A phenylalanine on a loop of the target lies at the middle of this binding site, with proline and valine residues nearby and a helix bearing lysine and glutamine alongside. The target is a Bet v I/Major latex protein domain-containing protein from Marchantiales, and the sequence may be just one domain of it.

Target sequence: MSQLEQELACEMHLIVPPDQVWRAFKDLHNLLPRILPGFIDSASLLEGDGGVGSIREIKFGLVVPGQSYSKERIDVLDNEQRICSCSMLSGEMMENFSSYRTTWQFNPATGGQGTDVKWKIEYVPVGEHGSLDKFKDSALLMVKQIEGHLIATAEYTPPSQQQKLRAALLS

The starting design, a helical minibinder of 85 residues: MNEEVVEAAKRIFEELAEEYPDPEAFARRFVNKVRLARLFGVLDEFEEAIEAALELVEDDPEYREVLERIAREVDEQRREYYEER

This is the structural model for those sequences.
């Protein structure tokens, strides 16, 4: 009896602008070990330059039980809509899934300020599994880590805003 | 209690303090790590790391205040955990 593809999704609001979040999100392999020390020991591109077809490896720290690494392939990277989809290729998590794909989208917030984030997973489980709420909670906490970093540091501010500031300072 | 995890939690504290030198920014960042620690079942180890940090920060009243706030968040996460069980 084959298992059917299933979905779990959620949304959240961030107070930082979508282009700033998107720039940070595309640089997660450099950002994650800095904002999640000890949870993420390293993140690196094993193949590719960060575009579609790239393979990213995450190595988890001691505080993350039951997981030592994951490898993901970028399947979609849409800069106009700020959509990224990745398929899990390997890792302890794949003991529980025959397929697992994550999609993120960062939309301008309704009402004008900030970002409405959509997250979903599409997956085919292997055997019995419990609630996937832990995966949702982890994804939401990761995005809150990115938001907090952007608020604290203003890193990843879009180049056009930086160009305006530089032009003003040079005059 | 896992002593290797306690040492990892101490390093997390140190690295975040370097990345976020403003005490209020550090506090907000570390509170979110406490929430992750509860999710992963390592809250006791994070509490131990926070207690060690409080012993080291005698001369910085602003930093001590934010660490005490983080310690209260650990207590709240622990109460919510027991209420769910």
């Amino acid at each position: 009896m084959s298992q059917l593809e299933q979905e779990l999704a959620c949304e959240m609001h961030l107070i930082v602008p979508p282009d700033q979040v998107w720039r940070a999100f595309k640089d997660l392999h450099n950002l994650l070990p800095r904002i999640l020390p000890g949870f993420i020991d390293s993140a690196s591109l094993l193949e590719g330059d960060g575009g579609v077809g790239s393979i990213r490896e995450i190595k988890f720290g001691l505080v993350v039980p039951g997981q030592s690494y994951s490898k993901e392939r970028i399947d979609v990277l849409d800069n106009e809509q700020r959509i990224c989809s990745c398929s899990m290729l390997s890792g302890e998590m794949m003991e529980n899934f025959s397929s697992y794909r994550t999609t993120w989208q960062f939309n301008p917030a309704t009402g004008g300020q900030g970002t409405d984030v959509k997250w979903k997973i599409e997956y085919v489980p292997v055997g019995e599994h419990g609630s996937l709420d832990k995966f949702k909670d982890s994804a939401l906490l990761m995005v809150k880590q990115i938001e907090g970093h952007l608020i604290a540091t203003a890193e990843y501010t879009p180049p056009s805003q930086q160009q305006k500031l530089r032009a003003a300072l040079l005059s | 209690m896992n002593e290797e995890v306690v040492e990892a939690a101490k390093r997390i504290f140190e690295e975040l303090a370097e990345e976020y030198p403003d005490p209020e920014a550090f506090a907000r960042r570390f509170v979110n790590k406490v929430r992750l620690a509860r999710l992963f079942g390592v809250l006791d180890e994070f509490e131990e790391a926070i207690e060690a940090a409080l012993e080291l920060v005698e001369d910085d009243p602003e930093y001590r205040e934010v660490l005490e706030r983080i310690a209260r968040e650990v207590d709240e996460q622990r109460r919510e955990y027991y209420e769910e069980r």

All structures here are models, and every effect on binding is a computed estimate with no experiment behind it. Each mutant carries one swap in the binder and is compared with the reference, the best design up to that point.

Leu39Met gives a predicted loss. The binder's Leu39, on helix 2, rests against the target's Lys134, Asp137 and Ser138, and methionine keeps only Asp137. A branched leucine probably covers this stretch of helix better than a slender, flexible chain does.

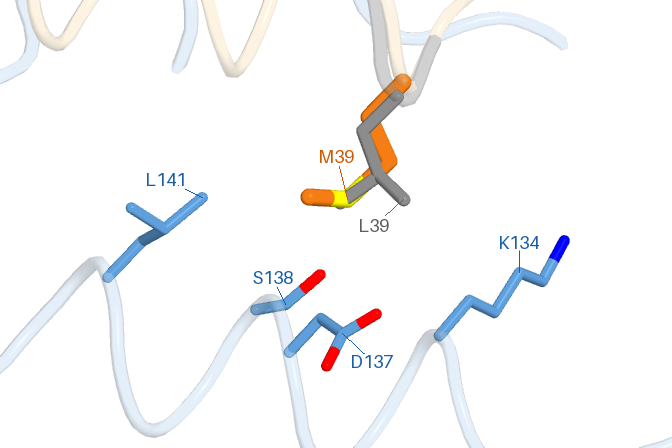
Leu39Met beside target Lys134, Asp137, Ser138 and Leu141, with the old side chain in gray, the new in orange and the target in blue. These views use one predicted model apiece and draw its polar contacts as dashes; the description keeps to bonds found in a majority of the models.

Lys33Arg underperforms in silico. From helix 2, the lysine hydrogen-bonds to the target's Ile35 backbone and Gln145 while lying against its Leu36 and Phe39. With arginine, the model cannot place the binder reliably. The charge is unchanged, so the broader guanidinium group may simply fit badly.

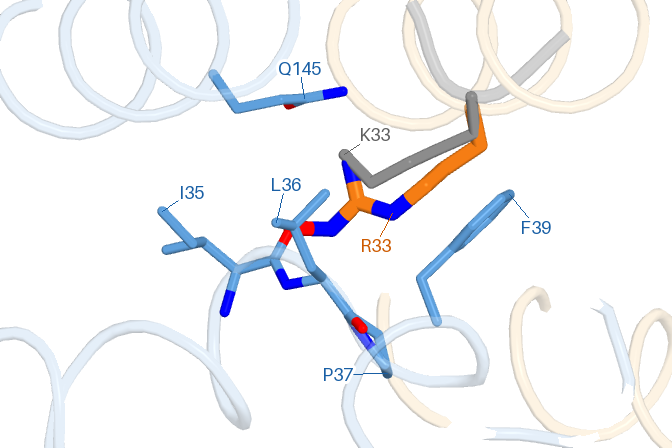
Lys33Arg with target Ile35, Leu36, Pro37, Phe39 and Gln145.

Glu19Gln is predicted to bind more tightly and becomes the reference. Both acid and amide only graze the target's Arg34 from helix 1, so local contacts do not explain the gain. Elsewhere, the backbone of the binder's Asn32 picks up a hydrogen bond to target Gln145.

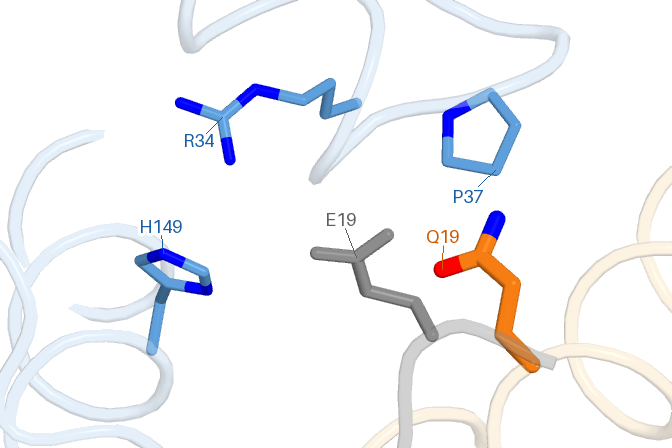
Glu19Gln with target Arg34, Pro37 and His149.

Leu39Phe is strongly disfavored by the calculation. In the reference, leucine touches the target's Lys134, Asp137, Ser138 and Leu141, whereas the mutant has no dependable binding position. Since methionine also falls short, this spot seems to need leucine's shape as well as its hydrophobicity.

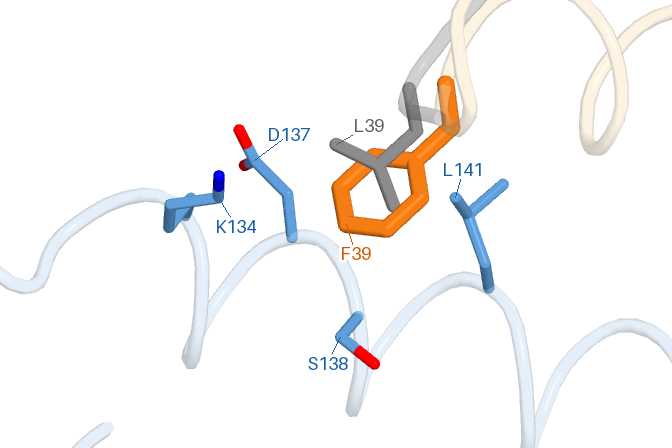
Leu39Phe with target Lys134, Asp137, Ser138 and Leu141.

Gln19Arg produces a large predicted loss. Arginine makes more contact than glutamine, lying along the target's Arg34 and hydrogen-bonding to its backbone, but the bond from binder Asn32 to target Gln145 disappears. Bringing two positive side chains together may cost more than the added contact is worth.

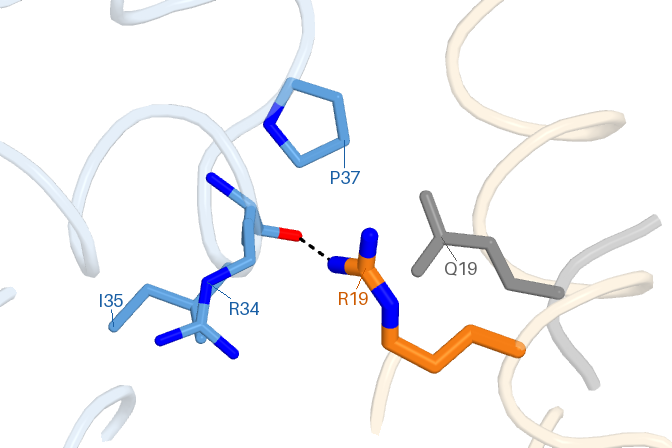
Gln19Arg with target Arg34, Ile35 and Pro37.

Phe40Val is far less likely to bind, by the model. The binder's Phe40, on helix 2, nestles among the target's Phe39, Val64, Pro65 and Lys134. Valine is presumably too short to span that largely nonpolar surface, and no convincing complex forms.

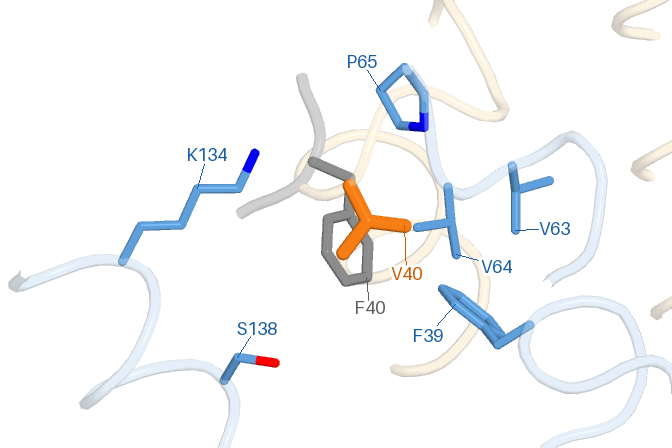
Phe40Val overlaid on the reference's pose, with target Phe39, Val63, Val64, Pro65, Lys134 and Ser138.

Ala37Tyr underperforms badly in silico. The helix 2 alanine only brushes the target's Phe39, and tyrosine leaves the binder's placement uncertain. There may be no room for a ring between the binder's helices and the target loop.

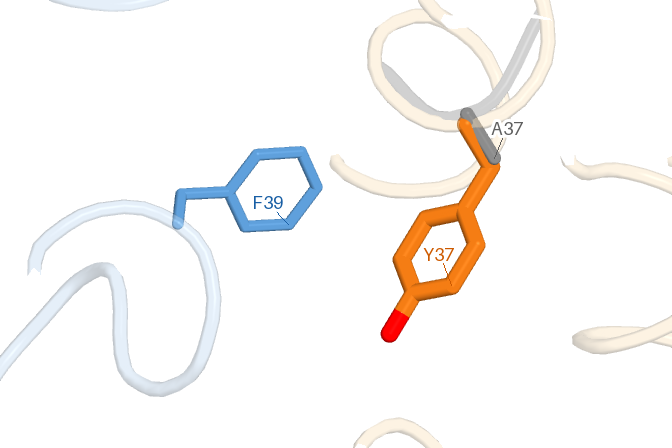
Ala37Tyr next to target Phe39.

Val5Glu is predicted to bind much more weakly. Valine, early in helix 1, makes a hydrophobic contact with the target's Val63, while the glutamate mutant yields no reliable complex. Pressing a carboxylate against that nonpolar side chain is probably costly, because it must give up water.

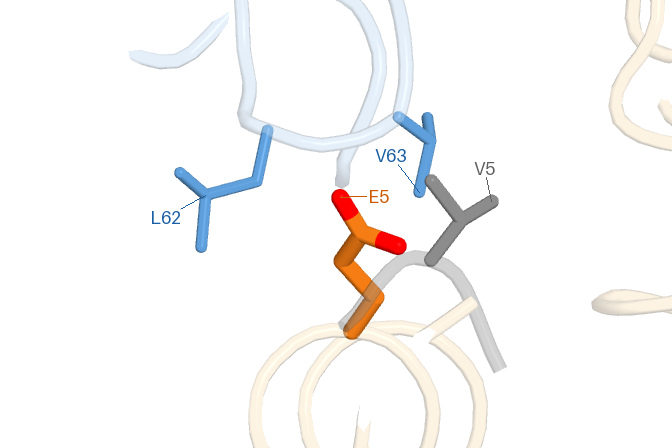
Val5Glu with target Leu62 and Val63.

Ala37Leu brings a large predicted loss. Alanine's light touch on the target's Phe39 again gives way to an unsettled binding position. With aliphatic and aromatic replacements both faring poorly, size is the likely problem.

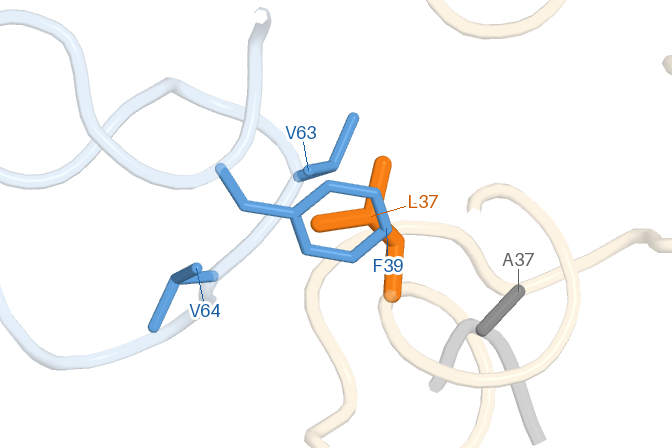
Ala37Leu overlaid on the reference's pose, with target Phe39, Val63 and Val64.

Arg28His outperforms the reference in silico and replaces it. Arginine at this helix 2 position has no lasting contact, but histidine settles against the target's Lys144, perhaps because a compact, mostly neutral ring suits a lysine neighbor. The binder's Glu4 and Val5 also reach target Leu62. In exchange, its Leu16, Asn32 and Lys33 give up contacts with target Pro37, Gln145 and Leu36, respectively.

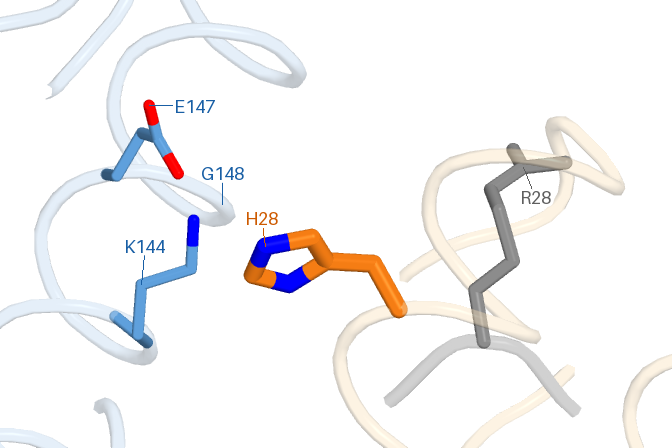
Arg28His with target Lys144, Glu147 and Gly148.

His28Lys is disfavored by the calculation. Like arginine before it, lysine finds no steady partner, and the contacts with target Lys144 and Leu62 go, although those with target Pro37 and Leu36 return. Both long, positive side chains trail histidine, which is consistent with repulsion from Lys144.

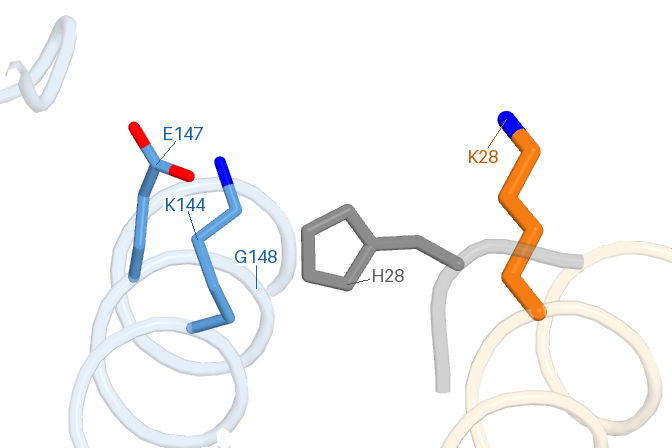
His28Lys with target Lys144, Glu147 and Gly148.

Arg29Gln yields a predicted gain and is carried forward. This helix 2 arginine contacts the target's Ile35 and Gln145 extensively, and glutamine retains only a hydrogen bond to the Gln145 backbone. However, the binder's Gln19 now bonds to the backbone of target Arg34, and its His28 to that of target Lys144. The shorter, neutral side chain may let these neighbors seat better.

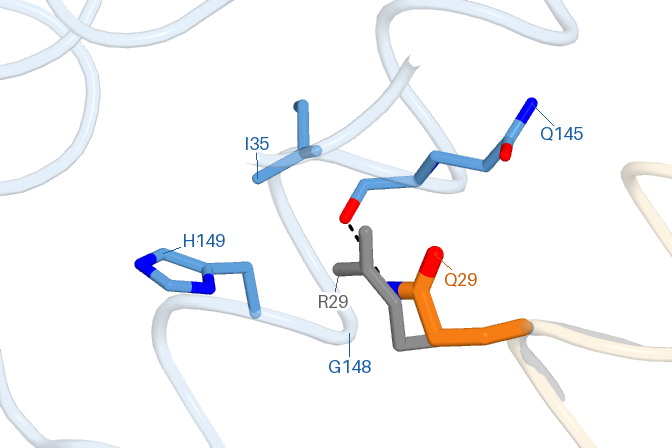
Arg29Gln with target Ile35, Gln145, Gly148 and His149.

Phe46Met leaves predicted binding about the same, so the reference stands. The helix 3 phenylalanine lies on the target's Phe39 and Val63, whereas methionine merely skims Phe39. Gains elsewhere, including a salt bridge from binder Arg11 to target Asp41, may make up the difference.

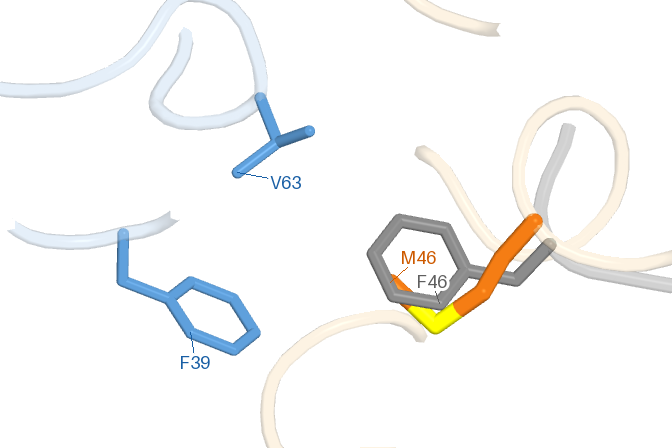
Phe46Met with target Phe39 and Val63.

Glu15Ser makes no appreciable difference in silico and is not kept. In the current reference, this helix 1 glutamate has no persistent contact with the target, and serine makes none either.

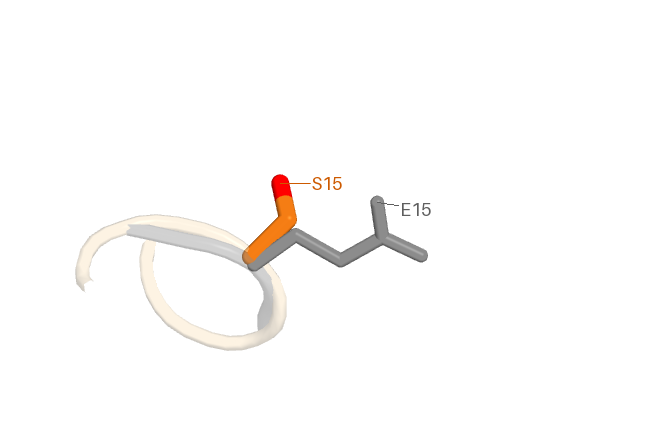
Glu15Ser, with no target residue near enough to be drawn.

Ala25Tyr is less likely to bind, by the model. Alanine on helix 2 just reaches the target's Ala152, and tyrosine covers both Ile151 and Ala152. Meanwhile, the binder's His28 loses its hydrogen bond to the target's Lys144 backbone and its contact with Gly148, suggesting that the added bulk displaces a more useful interaction.

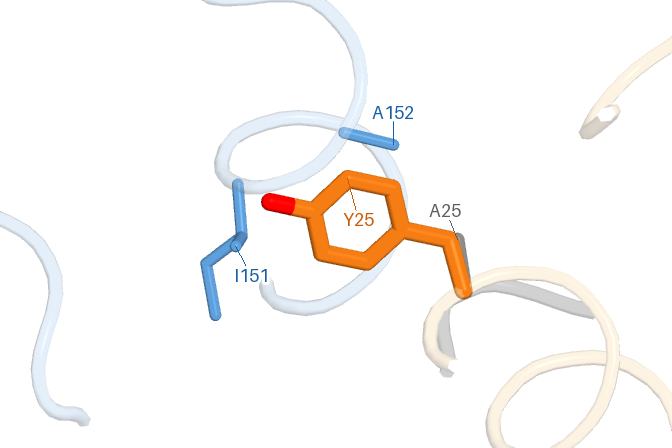
Ala25Tyr with target Ile151 and Ala152.

Arg35Ala results in a predicted loss. Either side chain touches the target's Leu141 from helix 2, so the visible changes lie elsewhere. On helix 1, the binder's Val5 and Ile12 leave target Val63, while Ile12, Glu15 and Leu16 meet target Pro37. The bond from binder His28 to the target's Lys144 backbone also breaks.

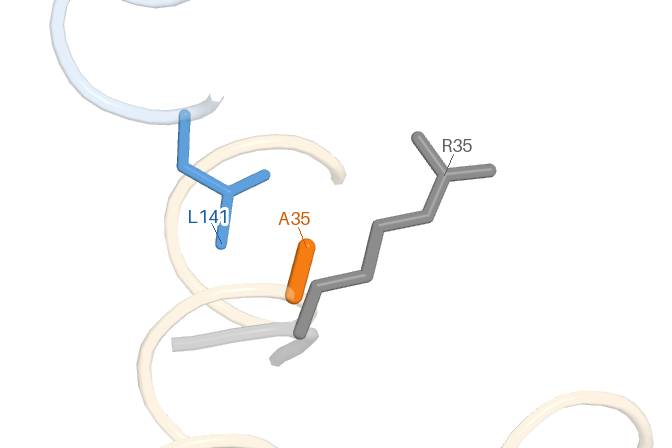
Arg35Ala next to target Leu141.

Val42Met is predicted to bind more weakly. Valine on helix 3 scarcely reaches the target's Val63, while methionine lies against both Val63 and Pro65. It may crowd out the binder's Val5 and Ile12, which lose Val63 as helix 1 gains contact with target Pro37. The hydrogen bond from binder His28 is lost again.

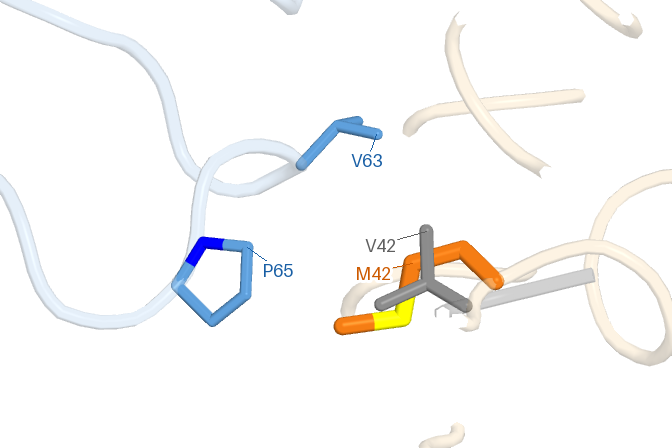
Val42Met with target Val63 and Pro65.

Arg35Tyr is disfavored by the calculation. Tyrosine keeps the contact with target Leu141, but as with alanine, helix 1 trades target Val63 for Pro37 and binder His28 loses its hydrogen bond. A small residue and a large one have the same effect, so arginine's charge or flexibility may help hold the arrangement, though its own contacts do not show how.

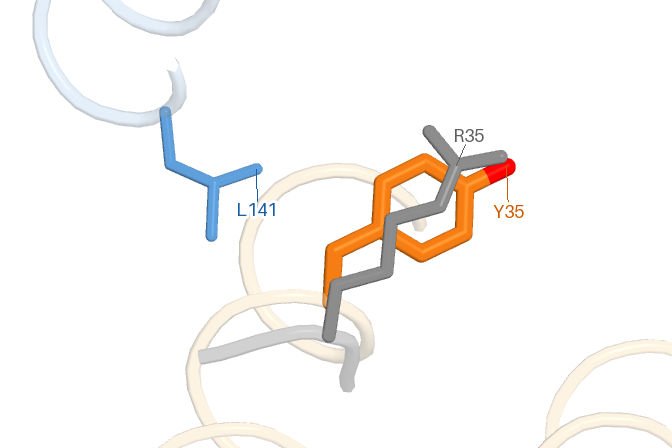
Arg35Tyr next to target Leu141.

The best design overall combines Glu19Gln, Arg28His and Arg29Gln. It far outperforms the start in silico, and its interface is modeled with confidence.

Final sequence: MNEEVVEAAKRIFEELAEQYPDPEAFAHQFVNKVRLARLFGVLDEFEEAIEAALELVEDDPEYREVLERIAREVDEQRREYYEER

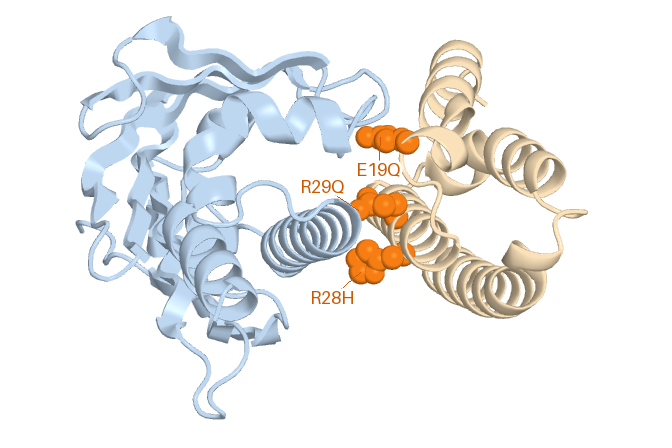
The final complex, with the target in pale blue, the binder in pale orange and the side chains that differ from the start as orange spheres.

The predictions favor a hydrophobic cover over the target's Phe39 and the loop from Val63 to Pro65, supplied by the binder's Val5, Ile12, Leu36, Phe40 and Phe46. Binder position 40 calls for a large ring and position 5 for a nonpolar side chain, while position 46 tolerates methionine. Against the target helix from Lys134 to Leu141, the calculation prefers leucine at binder position 39 and arginine at 35.

Beside this patch, the models favor polar groups that reach the target's backbone: Lys33 to Ile35, Gln19 to Arg34, His28 to Lys144 and Gln29 to Gln145. The binder's Tyr20 also hydrogen-bonds to target His149, although no swap probes its value.

The changes to avoid, by these predictions, are arginine at binder positions 19, 28, 29 and 33, lysine at 28, glutamate at 5, and extra bulk at 25, 37 and 42. Added contact at one position tends to be disfavored when it comes at the expense of helix 1's hold on target Val63 or the hydrogen bond from binder His28.